The target was a HEPN domain-containing protein from Saganbacteria.

Target sequence: MNENDVKEWLMLATHDLDTAKLLIKEKGHADIIIYHLHQAIEKMLKALLIKADKPIEKTHFLDKLLTLALANYPSLSEISDLILAINLYLPKLRYPSGDKISFDEAVTTFDHFQTIEKVIRKLV

Starting nanobody (each chain is numbered sequentially, not by an antibody scheme): EVQLQASGGGLVQAGGSLRLSCAASRSIRDMPILGWYRQAPGKQRELVASILIDGALIYPDSVKGRFAISRDNAENTVYLQMNSLKPEDTAVYYCNTIDKKRRKFWGQGTQVTVSS

The predicted pose of the binder on its target:
Amino acid sequence: MNENDVKEWLMLATHDLDTAKLLIKEKGHADIIIYHLHQAIEKMLKALLIKADKPIEKTHFLDKLLTLALANYPSLSEISDLILAINLYLPKLRYPSGDKISFDEAVTTFDHFQTIEKVIRKLV
Amino acid sequence: EVQLQASGGGLVQAGGSLRLSCAASRSIRDMPILGWYRQAPGKQRELVASILIDGALIYPDSVKGRFAISRDNAENTVYLQMNSLKPEDTAVYYCNTIDKKRRKFWGQGTQVTVSS
Repeated sequence: MNENDVKEWLMLATHDLDTAKLLIKEKGHADIIIYHLHQAIEKMLKALLIKADKPIEKTHFLDKLLTLALANYPSLSEISDLILAINLYLPKLRYPSGDKISFDEAVTTFDHFQTIEKVIRKLV
Repeated sequence: EVQLQASGGGLVQAGGSLRLSCAASRSIRDMPILGWYRQAPGKQRELVASILIDGALIYPDSVKGRFAISRDNAENTVYLQMNSLKPEDTAVYYCNTIDKKRRKFWGQGTQVTVSS
């Protein structure tokens, strides 16, 4: 286990979280708010895998990272649906889709993120 | 608001099979997440299977290869096929969904008991 690598991934996750918070305060674009929340969760899940001495998948898909992390962190089970719901935004965050993400969806996603964060931070 | 009702539980011997059903009160066609969870006495509720609207199927290692989630949009029903059951699969099984507005809904559970 490399404690410095775990701390670095968590620091990068915090940078994304702080960006999402600023954008919520300033009524920023919902897709960009959710983009940073997705990035924060991705980085937190990667930090958990490093803590468990597992190889890091080069993937942005939270469902793949979640499945790998569940092997060592069964308490993630209770918030799996919240992680999977954020994962489903991924195509809309990177490609035009015609569908608009509302600011209310971004706020709801942030609330889900806070629940996810509380669980993950207890594990690191 | 979605009402979910899980059924099909019961007593089964180890090695046996059961199929659980979860009937939804409205269309499941556009539900982003449909899932099954279980809770044994004294333990946390844990993920058993999820089917995502994009077709992805999620199974933890403890059930992978033995359980299969599926959906029938015409019947507004989600299924869990459980094969090669073990005593450690004994639990109350719950279905859940997250709707388009990201609101979370749980069904009432169905008891599955696997005897050795």

All structures and effects on binding described here were predicted by computer, and none was measured.

## Variant 1: Y59→F

With Y59→F in CDR2, the nanobody was predicted to bind about as tightly as the starting design, which remained the running best. Tyrosine and phenylalanine both only grazed target T67, so the hydroxyl group appeared dispensable.

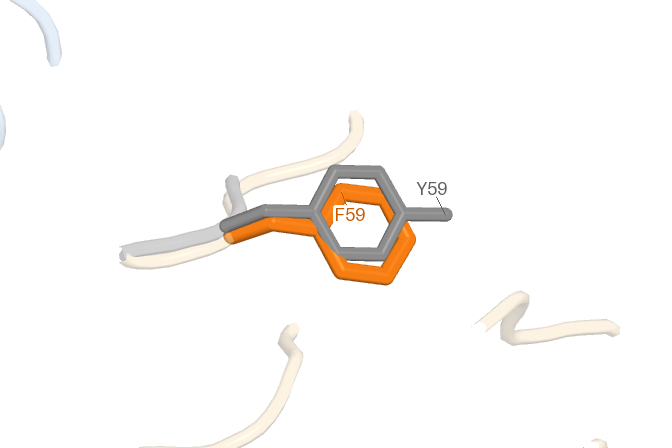
Close-up of Y59→F, with the old side chain gray and the new one orange; target residues, blue in these views, are too distant to be drawn here. In every panel, a dashed line is a polar contact in that particular model; only those that persist from model to model count as bonds in the text.

## Variant 2: K100→N

The CDR3 substitution K100→N left predicted binding essentially unchanged and was not kept. Lysine had only brushed target E105, as did asparagine, which suggested that its positive charge gained little from that acidic neighbor. Elsewhere, binder L52 lost contact with target L84.

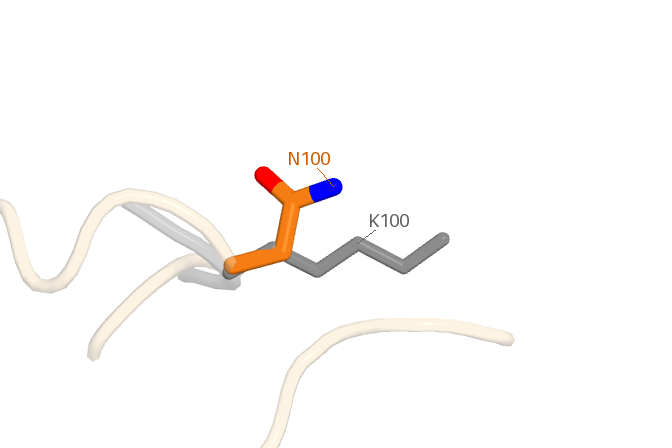
Close-up of K100→N, with no target residue near enough to be drawn.

## Variant 3: N96→G

The variant carrying N96→G in CDR3 was predicted to bind more weakly and was set aside. The asparagine had formed a hydrogen bond with target D81, which glycine, lacking a side chain, did not replace. That loss was the likeliest cause, although binder L52 also left target L84, and binder Y37 moved its hydrogen bond from the backbone of D81 to the side chain.

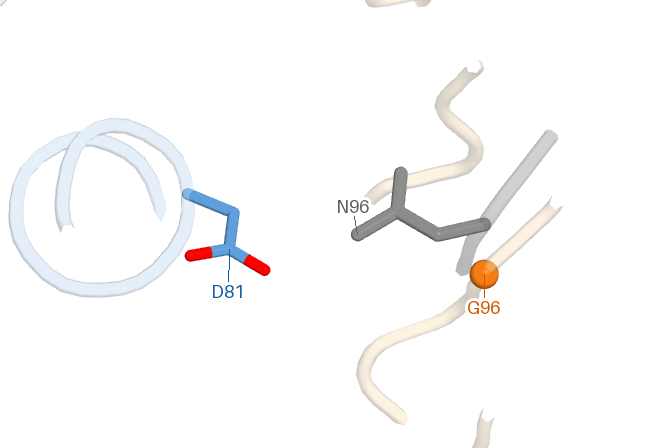
Close-up of N96→G with target D81.

## Variant 4: P32→A

P32→A in CDR1 made no appreciable difference to predicted binding, so proline stayed. Both residues made only glancing contact with target L88. Binder I33 gained a contact with target D81, and binder Y37 a hydrogen bond to its side chain, without evident benefit.

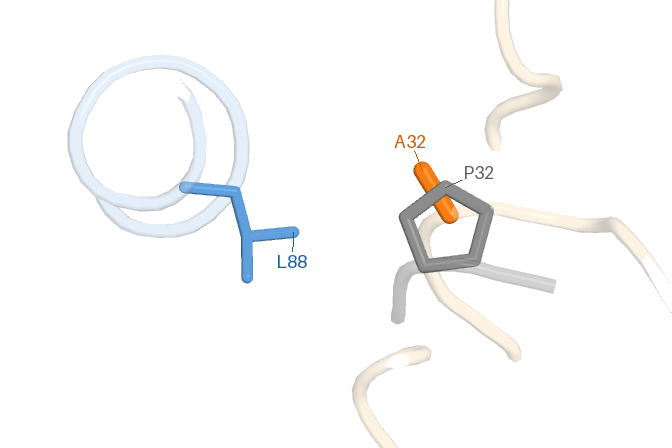
Close-up of P32→A with target L88.

## Variant 5: A56→G

After A56→G in CDR2, the design was predicted to bind much as before, and the running best was unchanged. Alanine had just reached target D63, while glycine made no consistent contact. The methyl group apparently contributed little.

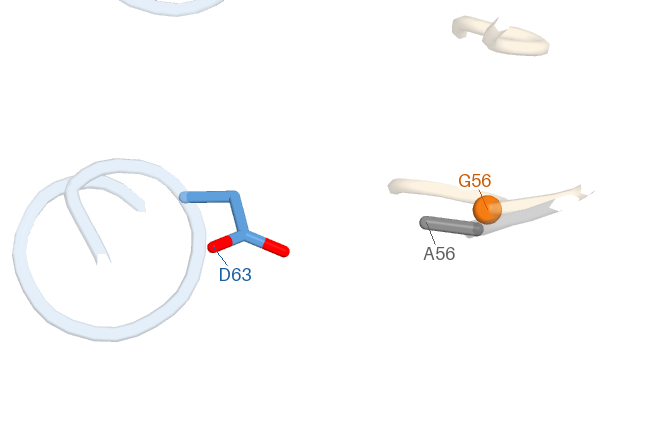
Close-up of A56→G with target D63.

## Variant 6: Y59→R

Y59→R in CDR2 weakened predicted binding and was dropped. Arginine lost the faint contact with target T67, which seemed too little to explain the result. Since phenylalanine had been tolerated, an aromatic ring here may have supported the nanobody's own structure, or a positive charge may have been unfavorable.

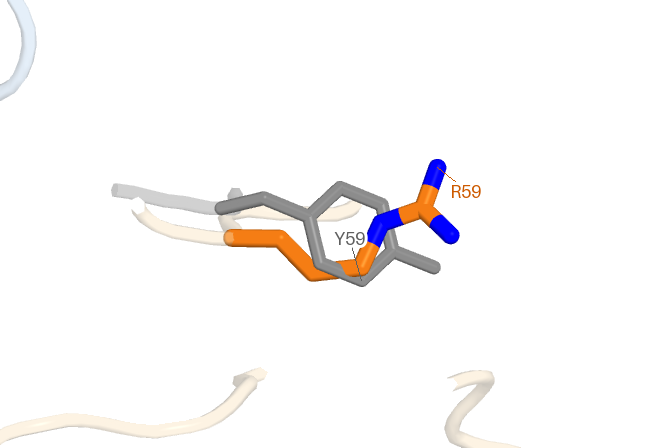
Close-up of Y59→R, with no target residue in drawing range.

## Variant 7: L52→Q

With L52→Q in CDR2, predicted binding stayed level with the running best, and leucine was retained. Leucine had rested against target L84 and L88, whereas glutamine lightly touched these residues along with D63 and N87. Binder I33 also gained contact with target D81. Close hydrophobic packing at position 52 therefore did not appear essential.

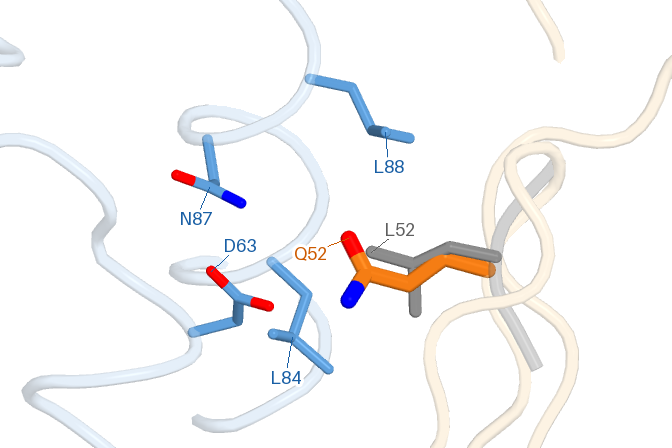
Close-up of L52→Q with target D63, L84, N87 and L88.

## Variant 8: I53→K

The I53→K variant, altered in CDR2, was predicted to bind more weakly and was discarded. Isoleucine had lain against target L88, but lysine found no lasting partner. A charged side chain was probably a poor match for this nonpolar surface.

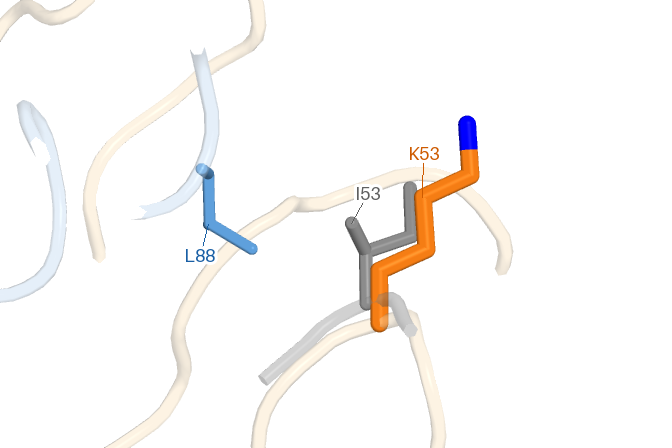
Close-up of I53→K with target L88.

## Variant 9: P32→L

With P32→L in CDR1, the design was predicted to bind more tightly and became the running best. Leucine settled against target L88, which proline had only skimmed, while neighboring binder I33 gave up its own contact with L88. As alanine had brought no gain, the benefit probably came from a nonpolar side chain long enough to cover the target leucine, rather than from the removal of proline.

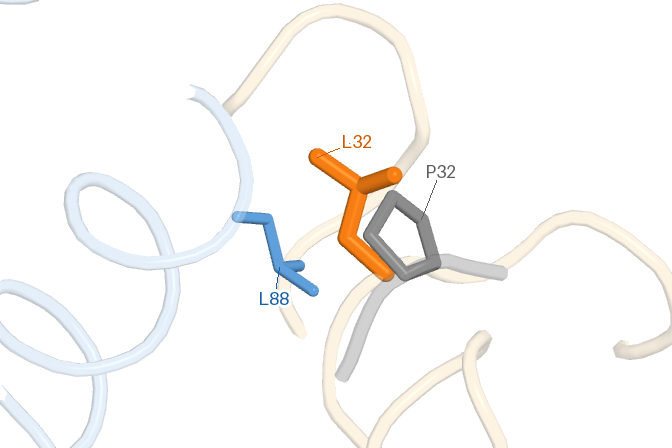
Close-up of P32→L with target L88.

## Variant 10: L52→Y

Introducing L52→Y into CDR2 of the L32 design gave a variant predicted to bind far more weakly, and it was rejected. In that background, leucine had contacted target L88. Tyrosine pressed against both L84 and L88 and formed hydrogen bonds with N87 and the L84 backbone, but binder I53 lost its hold on L88. These contacts alone did not explain so large a decline. The bulky ring may have crowded the loop, offsetting its added interactions.

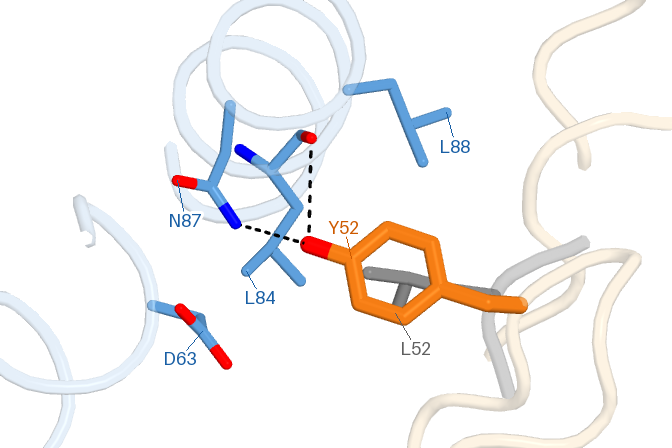
Close-up of L52→Y with target D63, L84, N87 and L88.

## Variant 11: I58→S

I58→S in CDR2 lowered predicted affinity, leaving the running best in place. Isoleucine had sat against target L84, which the small, polar serine did not reliably reach. Binder I33 and Y37 gained interactions with target D81, and Y37 also met target E78, but these apparently did not make up for the lost hydrophobic contact.

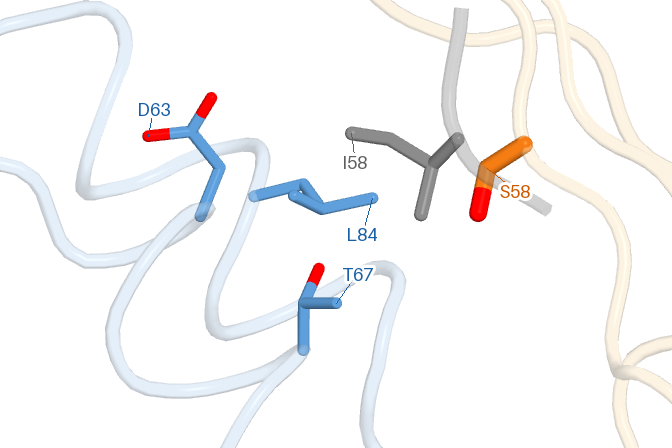
Close-up of I58→S with target D63, T67 and L84.

## Variant 12: L52→I

The CDR2 substitution L52→I had no clear effect on predicted binding and was not adopted. Isoleucine preserved the contact with target L88 and added one with L84, while binder I33 reached target D81. The two isomers, alike in size and hydrophobicity, seemed interchangeable here.

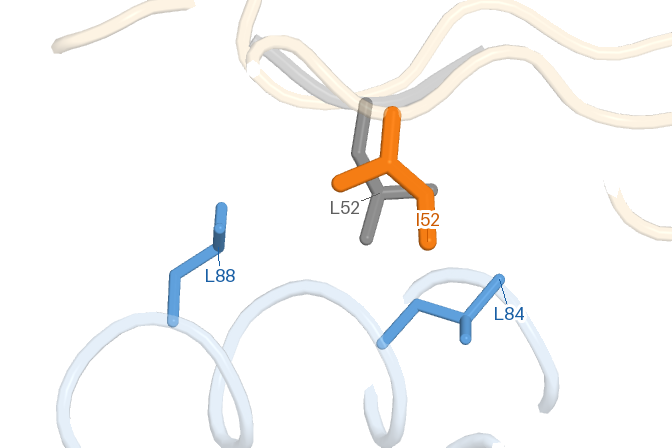
Close-up of L52→I with target L84 and L88.

## Variant 13: I58→V

The design with I58→V in CDR2 was predicted to bind more tightly, and it became the running best, carrying L32 and V58. Valine maintained the contact with target L84, and binder K104 packed less closely with target D81, so the contacts offered no clear explanation. Taken with the serine result, this suggested that the site needed a nonpolar group but accommodated a shorter one more comfortably.

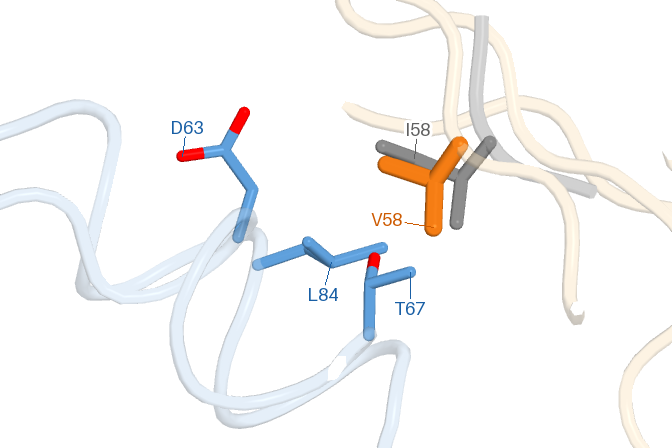
Close-up of I58→V with target D63, T67 and L84.

## Variant 14: I33→V

I33→V in CDR1 strengthened predicted binding and joined L32 and V58 in the running best. Valine kept the contacts with target L84 and A85 and added one with D81, while binder I98 lost contact with target L82. The smaller side chain may have let the loop sit closer to the helix. The new D81 contact was unlikely to be the whole reason, since I33 had made it in earlier variants that brought no gain.

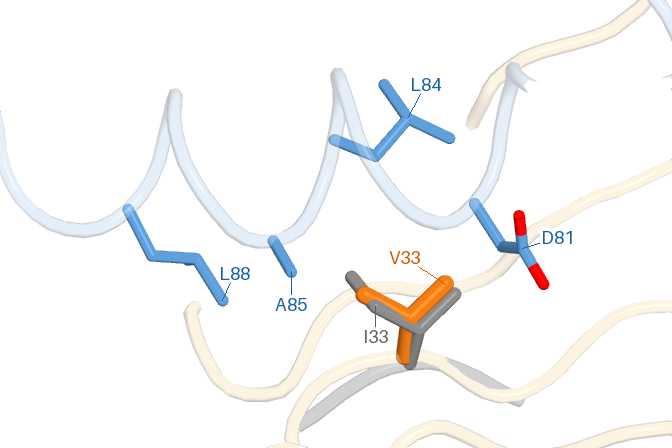
Close-up of I33→V with target D81, L84, A85 and L88.

## Variant 15: I53→N

With I53→N in CDR2, the nanobody was predicted to bind about as tightly as the running best, which kept its isoleucine. Asparagine made only marginal contact with target L88, so firm packing from this position seemed unnecessary. The earlier lysine penalty may have reflected charge or length, although that variant also lacked L32 to cover L88.

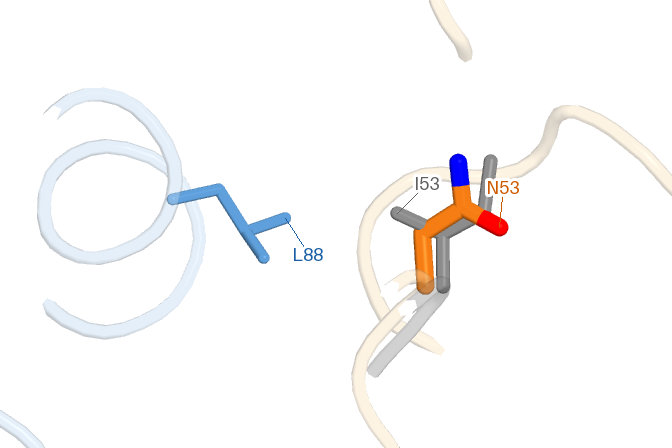
Close-up of I53→N with target L88.

## Variant 16: I53→F

I53→F in CDR2 neither raised nor lowered predicted affinity appreciably, and it was not carried forward. Phenylalanine lay against target L88 as isoleucine had. Unlike position 52, this site appeared to have room for an aromatic ring, though the larger surface brought no advantage.

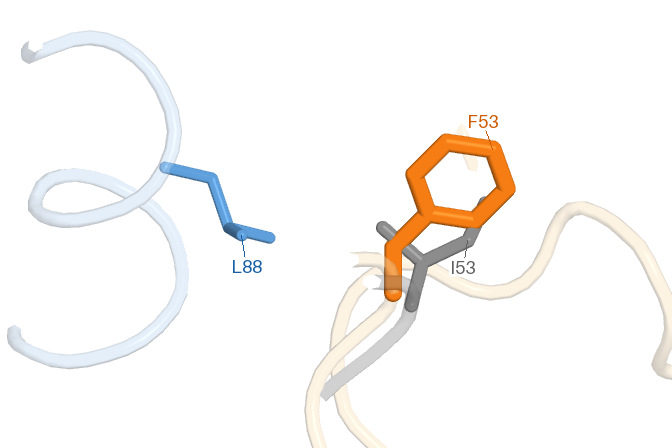
Close-up of I53→F with target L88.

## Variant 17: A56→I

Following A56→I in CDR2, predicted binding was comparable to that of the running best, and alanine stayed. Isoleucine made fuller contact with target D63, but a hydrocarbon side chain offers little to a carboxylate. Together with the glycine result, this suggested that size mattered little here.

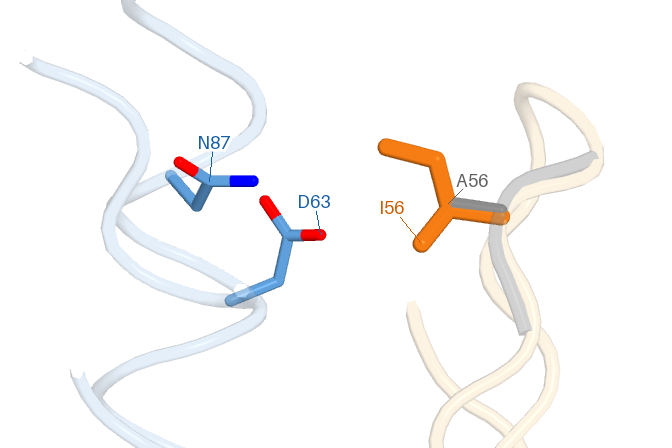
Close-up of A56→I with target D63 and N87.

## Variant 18: N96→D

The variant with N96→D in CDR3 was predicted to bind more weakly and was not retained. Asparagine had hydrogen-bonded to target D81, whereas aspartate placed a negative charge beside it. The two side chains are nearly identical in shape, so the loss of a donor and the added repulsion were the probable causes. This agreed with the glycine variant, which had also removed the bond.

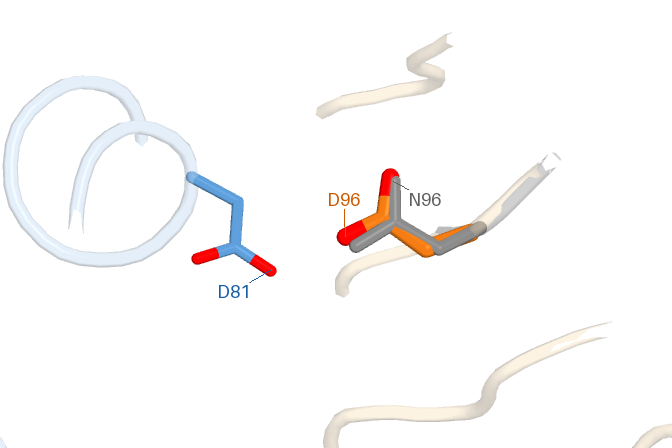
Close-up of N96→D with target D81.

## Variant 19: L52→V

L52→V in CDR2 left predicted binding about the same, so the running best stood. Valine reached target L84 and L88, as leucine did in this background. Binder Y37 lost its hydrogen bond to the backbone of target D81 at no apparent cost.

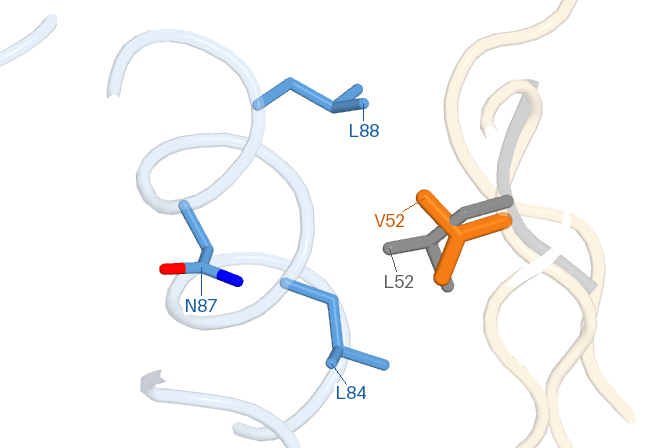
Close-up of L52→V with target L84, N87 and L88.

## Final design and target preferences

The best design overall combined P32→L, I33→V and I58→V. It was predicted to bind far more tightly than the starting nanobody, and its interface was modelled with confidence.

Final sequence: EVQLQASGGGLVQAGGSLRLSCAASRSIRDMLVLGWYRQAPGKQRELVASILIDGALVYPDSVKGRFAISRDNAENTVYLQMNSLKPEDTAVYYCNTIDKKRRKFWGQGTQVTVSS

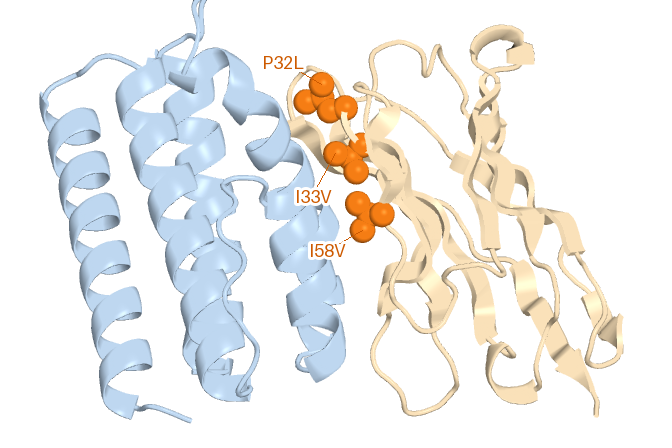
The final complex, with the target pale blue, the binder pale orange and the side chains that differ from the start as orange spheres.

The predictions favored well-fitted nonpolar side chains over the helical patch formed by target L84, A85 and L88. These were leucine at binder position 32, reaching L88, and compact valines at 33 and 58, meeting L84. Binder position 52 accepted leucine, isoleucine, valine or glutamine, while 53 accepted isoleucine, phenylalanine or asparagine. Positions 56 and 100 were indifferent to the substitutions tried, and 59 favored an aromatic residue.

Target D81 was the polar center of the interface, and the predictions favored a hydrogen-bond donor facing it, supplied by binder N96. Binder K104 formed a salt bridge with D81, and Y37 bonded to its backbone. Binder R102 hydrogen-bonded with target A85, Y89 and H112, and the backbone of framework L47 with target S77. Y37, L47, R102 and K104 were never varied, so their importance remained untested.

The predictions disfavored a bulky tyrosine at binder position 52 most strongly, followed by lysine at 53, serine at 58, arginine at 59, and glycine or aspartate at 96. Overall, they favored a snug hydrophobic fit and a complementary partner for target D81 over simply adding contacts.